Mutations in a minibinder against a Cohaesibacter helix-turn-helix protein

The target was a helix-turn-helix protein from Cohaesibacter: MLNKILTLMRENEGMTIHEVASKLSVSSEAALDYELGKVRPTPEIIKKYSEIFGVPVSSIMFFSKEDDDGILSTESRMFFADKMVTLVERLMQSRGHKRAHSA

The starting design was a minibinder of 94 residues: EFFGFTFEEVEELVDELVEDFSENFPEIEVTLIAIETPGSYIFIIPFRDGDDLAVKILQVTEKNIFVYEYEVKGGADLTDEEIVELSEEVIALN

Backbone model:
Amino acid sequence: MLNKILTLMRENEGMTIHEVASKLSVSSEAALDYELGKVRPTPEIIKKYSEIFGVPVSSIMFFSKEDDDGILSTESRMFFADKMVTLVERLMQSRGHKRAHSA
Amino acid sequence: EFFGFTFEEVEELVDELVEDFSENFPEIEVTLIAIETPGSYIFIIPFRDGDDLAVKILQVTEKNIFVYEYEVKGGADLTDEEIVELSEEVIALN
């Protein structure tokens, strides 16, 4: 889920992977690995994403806790997080586009 | 209007999410408390699983979307008013 939100933030701003990698001060391969879920970003990298895209760290970190031990089962938490990603995507497409592509 | 959506339009999107969750996890009671303020659309989503309460909050403002969460072990019997009060405290702390 975290990886999908990273891709969404980048694509919503119309940035290439190379552009976001430059702003993160990492290689394009590292930035792509974050977005593919192959490598979990460090807290420092998450803070940079927050600064680049104007999204609070706490909101980004919400999607990184799919496997956290809590009252709700892991399955139900992952289901909700996936649906929340879809909702956030629909809202962020507001730059003159009021129609959600998945609605 | 935030992100080009009215409060009611965002509420409908959140309600669809809640309905989808309920269909897939019928053992978990999930509801929606929607609050419109001058600066925010706030959606409080209580999940009651047995005796316990988990709450997720979506806050939509003009520029940003915020997500908050908290849990209250043994809190399944908290009223909507009590949940709103706790949720407002959580928002204020972040």

The site was a largely hydrophobic surface. A target helix presented F79, F80, M84, L87, L91 and M92, with the charged K83 and R90 alongside, to the binder's first helix, loops and strands. The binder's strands also reached target I71 and L72 in a loop, and a patch around target P56, S59 and F62. All structures and outcomes described here were computational predictions, not experimental measurements. Each mutant was compared with its parent, the best design at that point.

Mutating F to Y at position 5 and F to M at position 47 left the design about as likely to bind, by the model. The binder's loop residue 5 lay against target L91 and S94 with either ring. In the second strand, methionine kept the phenylalanine's contacts with target L72 and F80, and binder D49 gained a contact with L72. The starting design remained the parent.

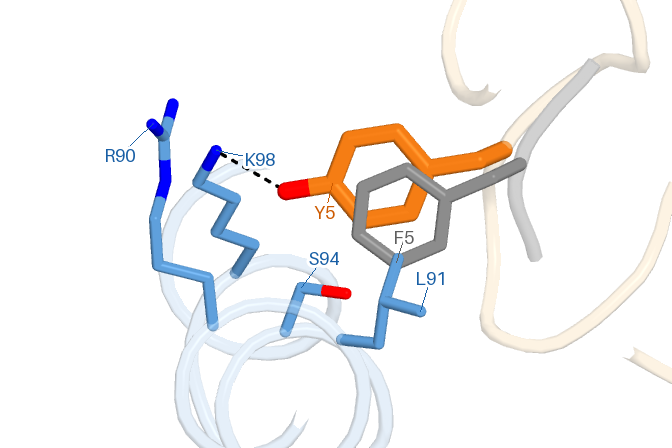
F to Y at position 5 near target R90, L91, S94 and K98, with the old side chain in gray, the new in orange and target residues in blue. Only one of the repeated predictions is pictured each time, with dashes for its possible hydrogen bonds; the discussion ignores those that don't recur across predictions.

The pairing of F to M at position 3 with L to T at position 58 was strongly disfavored by the calculation. In the parent, binder F3 had covered target L91 and M92, and binder L58 had reached from the third strand to target M84. The mutant could not be placed reliably on the target. Losing an aromatic ring, or putting a short polar side chain against methionine, could have weakened the hydrophobic packing, but the two effects were not separated.

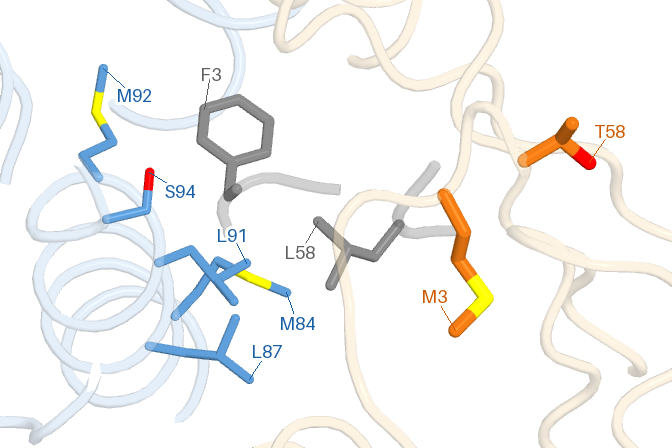
F to M at position 3 and L to T at position 58, overlaid on the parent's pose, with target M84, L87, L91, M92 and S94.

With F to K at position 5 and K to F at position 56, the calculation showed no real preference. Binder K5 still touched target L91 but no longer S94. Binder K56 had rested on target F62 and F80, and the new ring added L72 and R77, while binder E69 lost contact with target F62. The wider reach brought no net benefit, possibly because gains and losses cancelled, and neither mutation was kept.

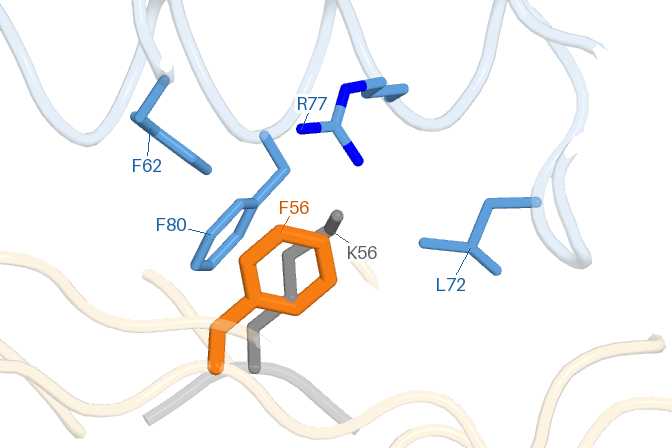
K to F at position 56, with target F62, L72, R77 and F80.

On its own, F to Y at position 5 was neither favored nor disfavored. Both rings met target L91 and S94, suggesting that this loop position had room for a hydroxyl but little use for one.

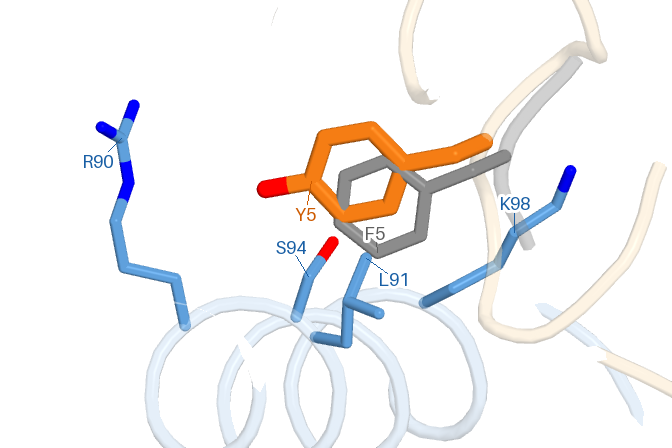
F to Y at position 5, beside target R90, L91, S94 and K98.

Changing D to H at position 20 made binding no more or less likely, by the model. The aspartate, in the binder's first helix, had touched target F79 and formed a salt bridge with target K83. Histidine stayed against both without the bridge, so that charge pair appeared dispensable.

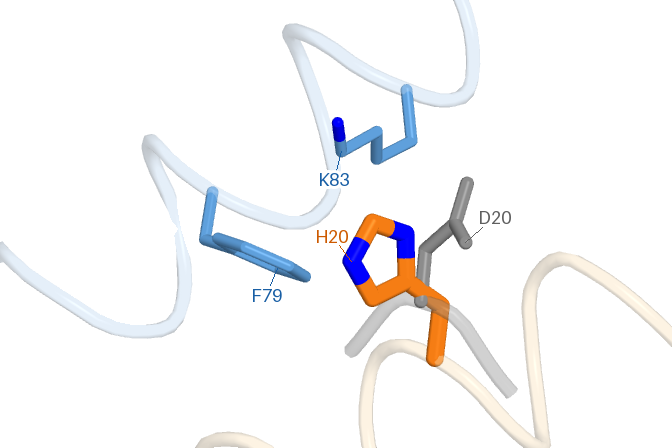
D to H at position 20, with target F79 and K83.

A mutant carrying E to P at position 16 and E to Q at position 69 came out level with the parent in the calculation. Binder P16 gave up the salt bridge to target R90 and made no lasting contact. Binder Q69 stayed on target F62 and added a hydrogen bond to target D67. Proline usually strains a helix, so the new bond may have offset a cost, or both mutations may have mattered little. The parent was retained.

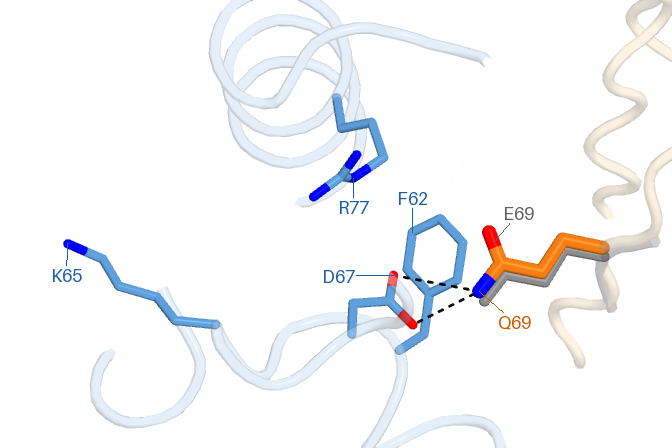
E to Q at position 69, with target F62, K65, D67 and R77.

Y to F at position 68 made no real difference to the calculation. Neither ring at this position in the fourth strand made steady contact with the target, so removing the hydroxyl changed nothing evident at the interface.

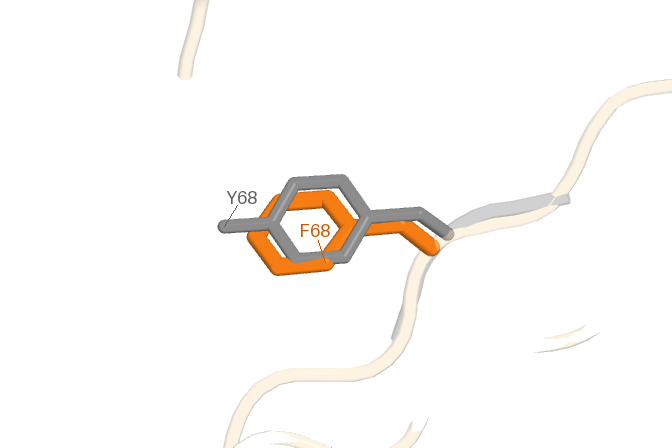
Y to F at position 68, with no target residue near enough to be drawn.

Together, F to H at position 3 and F to Y at position 21 left the modelled likelihood of binding about the same. Binder H3 traded packing against target L91 and M92 for a backbone hydrogen bond with S94. Binder Y21 kept the ring's contacts with target S76, F79 and F80 and added a hydrogen bond to S76, while binder E69 gained a salt bridge with target K65. These polar contacts may have made up for the lost packing. Neither mutation was carried forward.

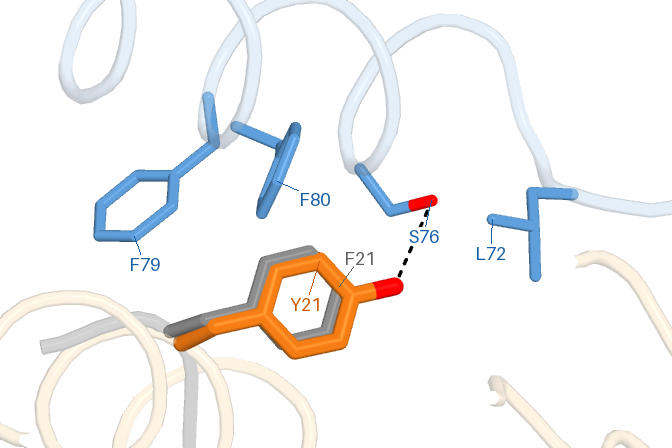
F to Y at position 21, with target L72, S76, F79 and F80.

Mutating F to L at position 21 and F to H at position 25 made the design less likely to bind, by the model. The parent's two rings had both met target S76 and F79, with binder F21 also reaching target F80 and binder F25 reaching target E75. No dependable arrangement emerged for the mutant. A smaller aliphatic group and a more polar ring probably suited this aromatic cluster less well, though either could have been responsible.

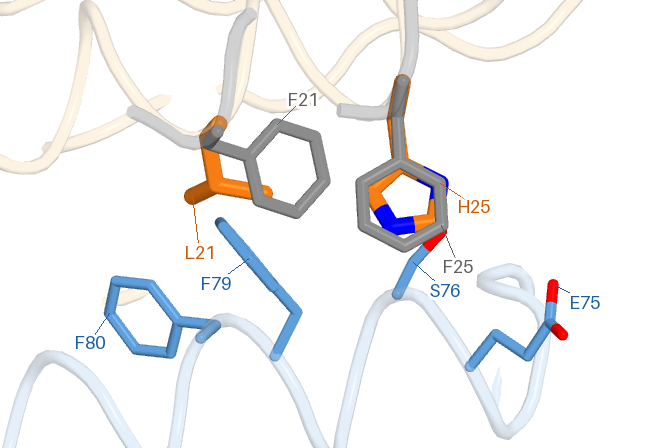
F to L at position 21 and F to H at position 25, with target E75, S76, F79 and F80.

The combination of L to F at position 13 and D to Q at position 52 was neither favored nor disfavored by the calculation. Binder F13 kept the leucine's contacts with target L87 and R90 and extended to L91, and binder residue 52 lay against target I71 as either acid or amide. Both sites seemed accommodating, but the parent stayed the same.

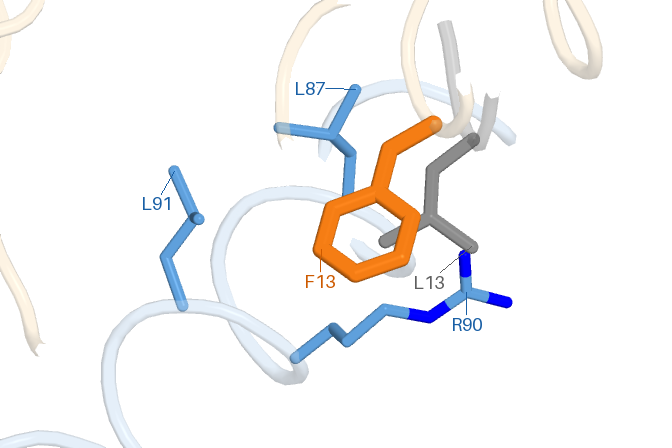
L to F at position 13, with target L87, R90 and L91.

The mutant with E to N at position 1 and F to M at position 47 was favored by the calculation and became the parent. Binder residue 1 had no steady target contact before or after. The flexible methionine took over the ring's place against target L72 and F80, and binder D49 again came to touch L72. The same methionine had been neutral alongside tyrosine at position 5, so removing the acidic side chain at the terminus, or the combination, may have mattered. The contacts did not explain the gain.

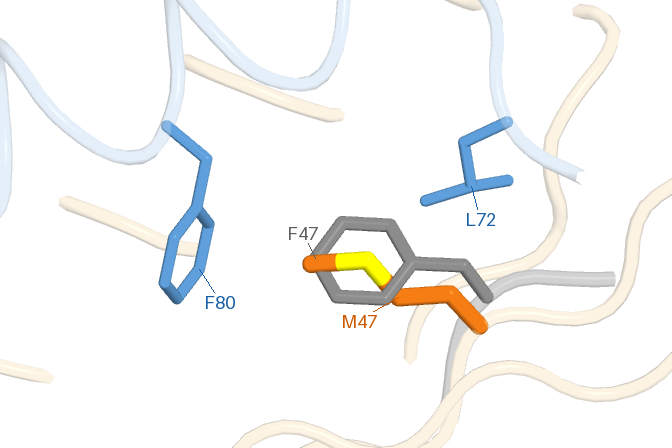
F to M at position 47, with target L72 and F80.

On this parent, A to P at position 34 with K to A at position 56 made no appreciable difference to the calculation. Binder residue 34, in the first strand, had no lasting target contact in either form. Binder A56 kept target F80 but no longer reached F62. Elsewhere, binder D20 gained packing against target K83, and binder D49 lost target L72. The long lysine appeared unnecessary, although neither mutation was adopted.

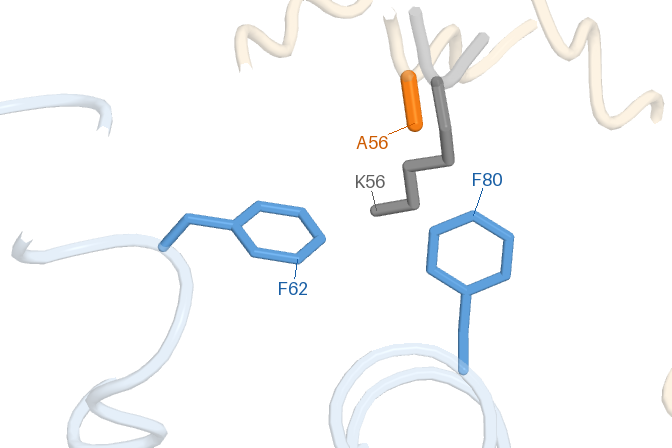
K to A at position 56, with target F62 and F80.

Changing L to V at position 32 and I to V at position 65 made binding more likely, by the model, and both were carried forward. Binder loop residue 32 made no steady target contact either way. In the fourth strand, binder I65 had touched target V88, L91 and M92, whereas valine touched only M92. Meanwhile binder F5 gained target R90, and binder F66 gained target V55. The smaller side chain may have let its neighbors settle closer, but an effect of position 32 on the binder's own fold could not be excluded.

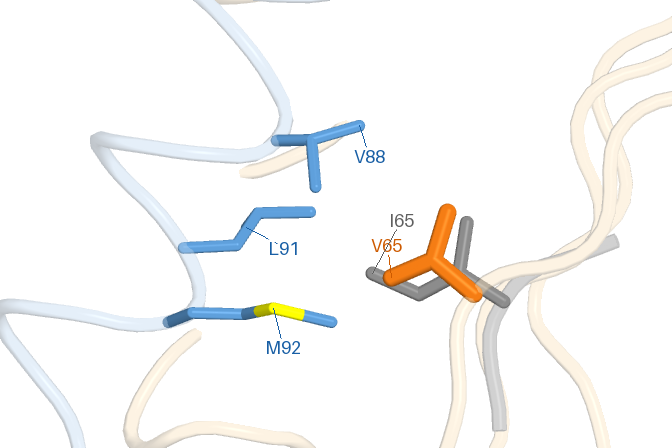
I to V at position 65, with target V88, L91 and M92.

With D to K at position 20 and L to Y at position 58, the design was far less likely to bind, by the model. Binder D20 had paired with target K83, and binder L58 had fitted against target M84 and L87. The mutant's position on the target was too uncertain to read contacts from. Lysine would have faced a like charge, and tyrosine may have been too bulky or polar for the leucine's place. Since histidine at position 20 had been tolerated, loss of the salt bridge alone was an unlikely cause.

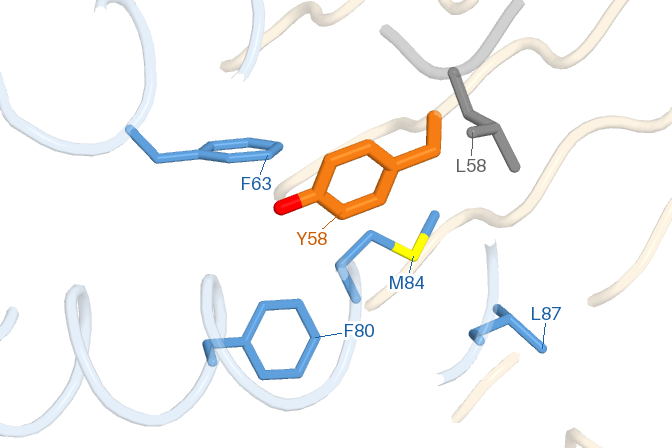
L to Y at position 58, with target F63, F80, M84 and L87.

Y to F at position 68, made this time on the current parent, was favored by the calculation and was kept. The tyrosine had no steady target contact, but the phenylalanine rested on target P56, whose nonpolar ring is a good partner for an aromatic face. The same mutation had been neutral in the starting design, so its value appeared to depend on the intervening mutations, which had perhaps shifted the fourth strand toward this target loop.

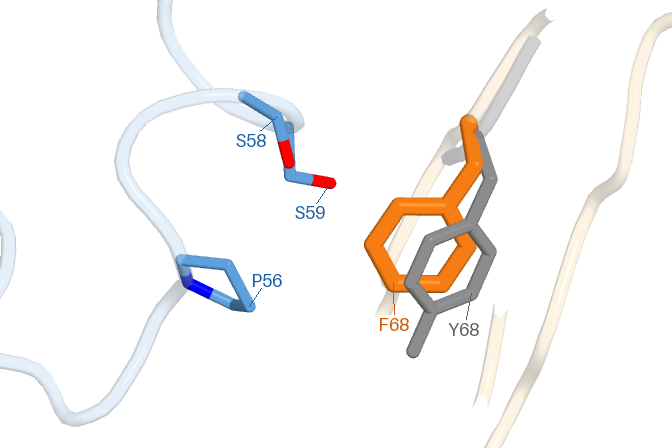
Y to F at position 68, with target P56, S58 and S59.

The single mutation of F to L at position 3 was heavily disfavored by the calculation. The ring had spanned target L91, M92 and R95, while leucine reached only L91. Binder L58 also lost target L87, and binder K56 came close to the like charge of target K65. New contacts from binder L17 to target L87 and from binder V65 to target V88 did not compensate. Hydrophobicity alone was apparently insufficient here, and the broad, flat ring may have held this end of the interface in position.

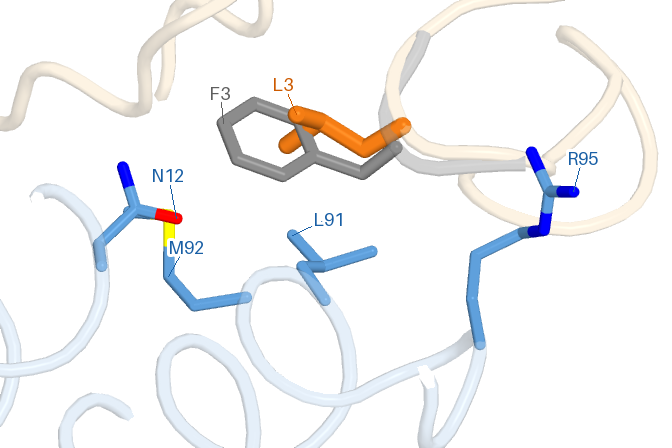
F to L at position 3, with target N12, L91, M92 and R95.

After D to E at position 49, the design was about as likely to bind as its parent, by the model. The aspartate had lain against target L72, and the longer glutamate only grazed I71 and L72. An acid has little to offer these aliphatic residues, which may be why loosening the contact mattered little. The aspartate stayed.

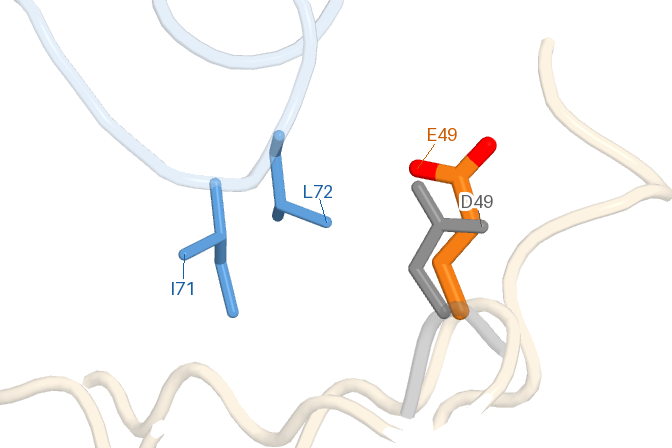
D to E at position 49, with target I71 and L72.

Combining D to F at position 49 with V to I at position 67 was disfavored by the calculation. Binder F49 merely brushed target I71 and L72. Binder I67 kept the valine's backbone hydrogen bond to target S59 and its contacts with F62, F63 and M84. However, binder F68 and N94 both lost target P56, and N94 lost its hydrogen bond to target S58. The extra bulk at position 67 may have lifted that edge of the binder, though neither mutation was tested alone.

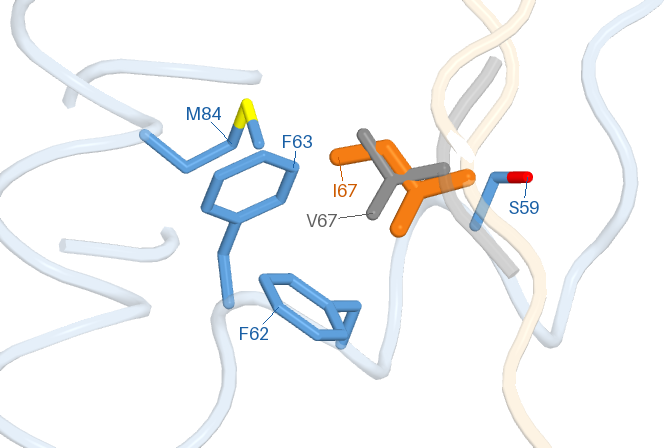
V to I at position 67, with target S59, F62, F63 and M84.

The best design carried E to N at position 1, L to V at position 32, F to M at position 47, I to V at position 65 and Y to F at position 68. By the model, it was far more likely to bind than the starting design, and its interface was predicted with confidence.

Its sequence was: NFFGFTFEEVEELVDELVEDFSENFPEIEVTVIAIETPGSYIFIIPMRDGDDLAVKILQVTEKNVFVFEYEVKGGADLTDEEIVELSEEVIALN

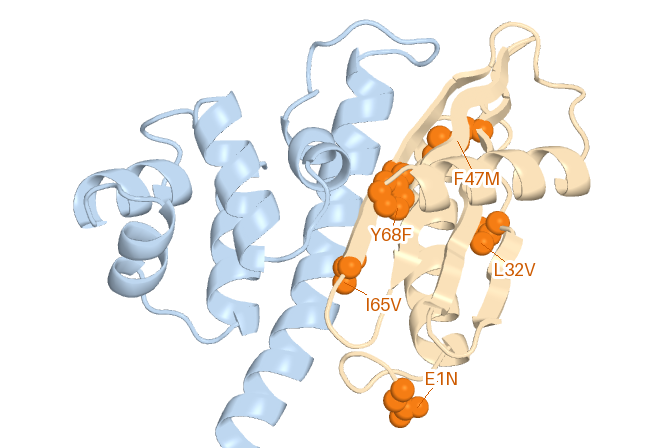
The final complex, with the target in pale blue, the binder in pale orange and the side chains that differ from the start as orange spheres.

Overall, the predictions favored a binder that covered the target's hydrophobic helix with closely fitted nonpolar side chains. That meant phenylalanine at binder position 3 against target L91, M92 and R95, leucine at 58 against target M84 and L87, and aromatic rings at 21 and 25 around target F79, although the evidence for 21, 25 and 58 came only from double mutants. In the fourth strand, the preferred design had compact valines at 65 and 67, a backbone hydrogen bond to target S59, and phenylalanine at 68 where it could reach target P56. Methionine at 47 suited target L72 and F80, but was favored only together with asparagine at 1.

Binder positions 5, 13, 52 and 56 accepted the alternatives tried, and the salt bridges to target K83 and R90 could each be lost without a net computed penalty. The predictions argued most directly against leucine at binder position 3. They also disfavored the pairs that put methionine at 3 with threonine at 58, lysine at 20 with tyrosine at 58, leucine at 21 with histidine at 25, and bulkier side chains at both 49 and 67.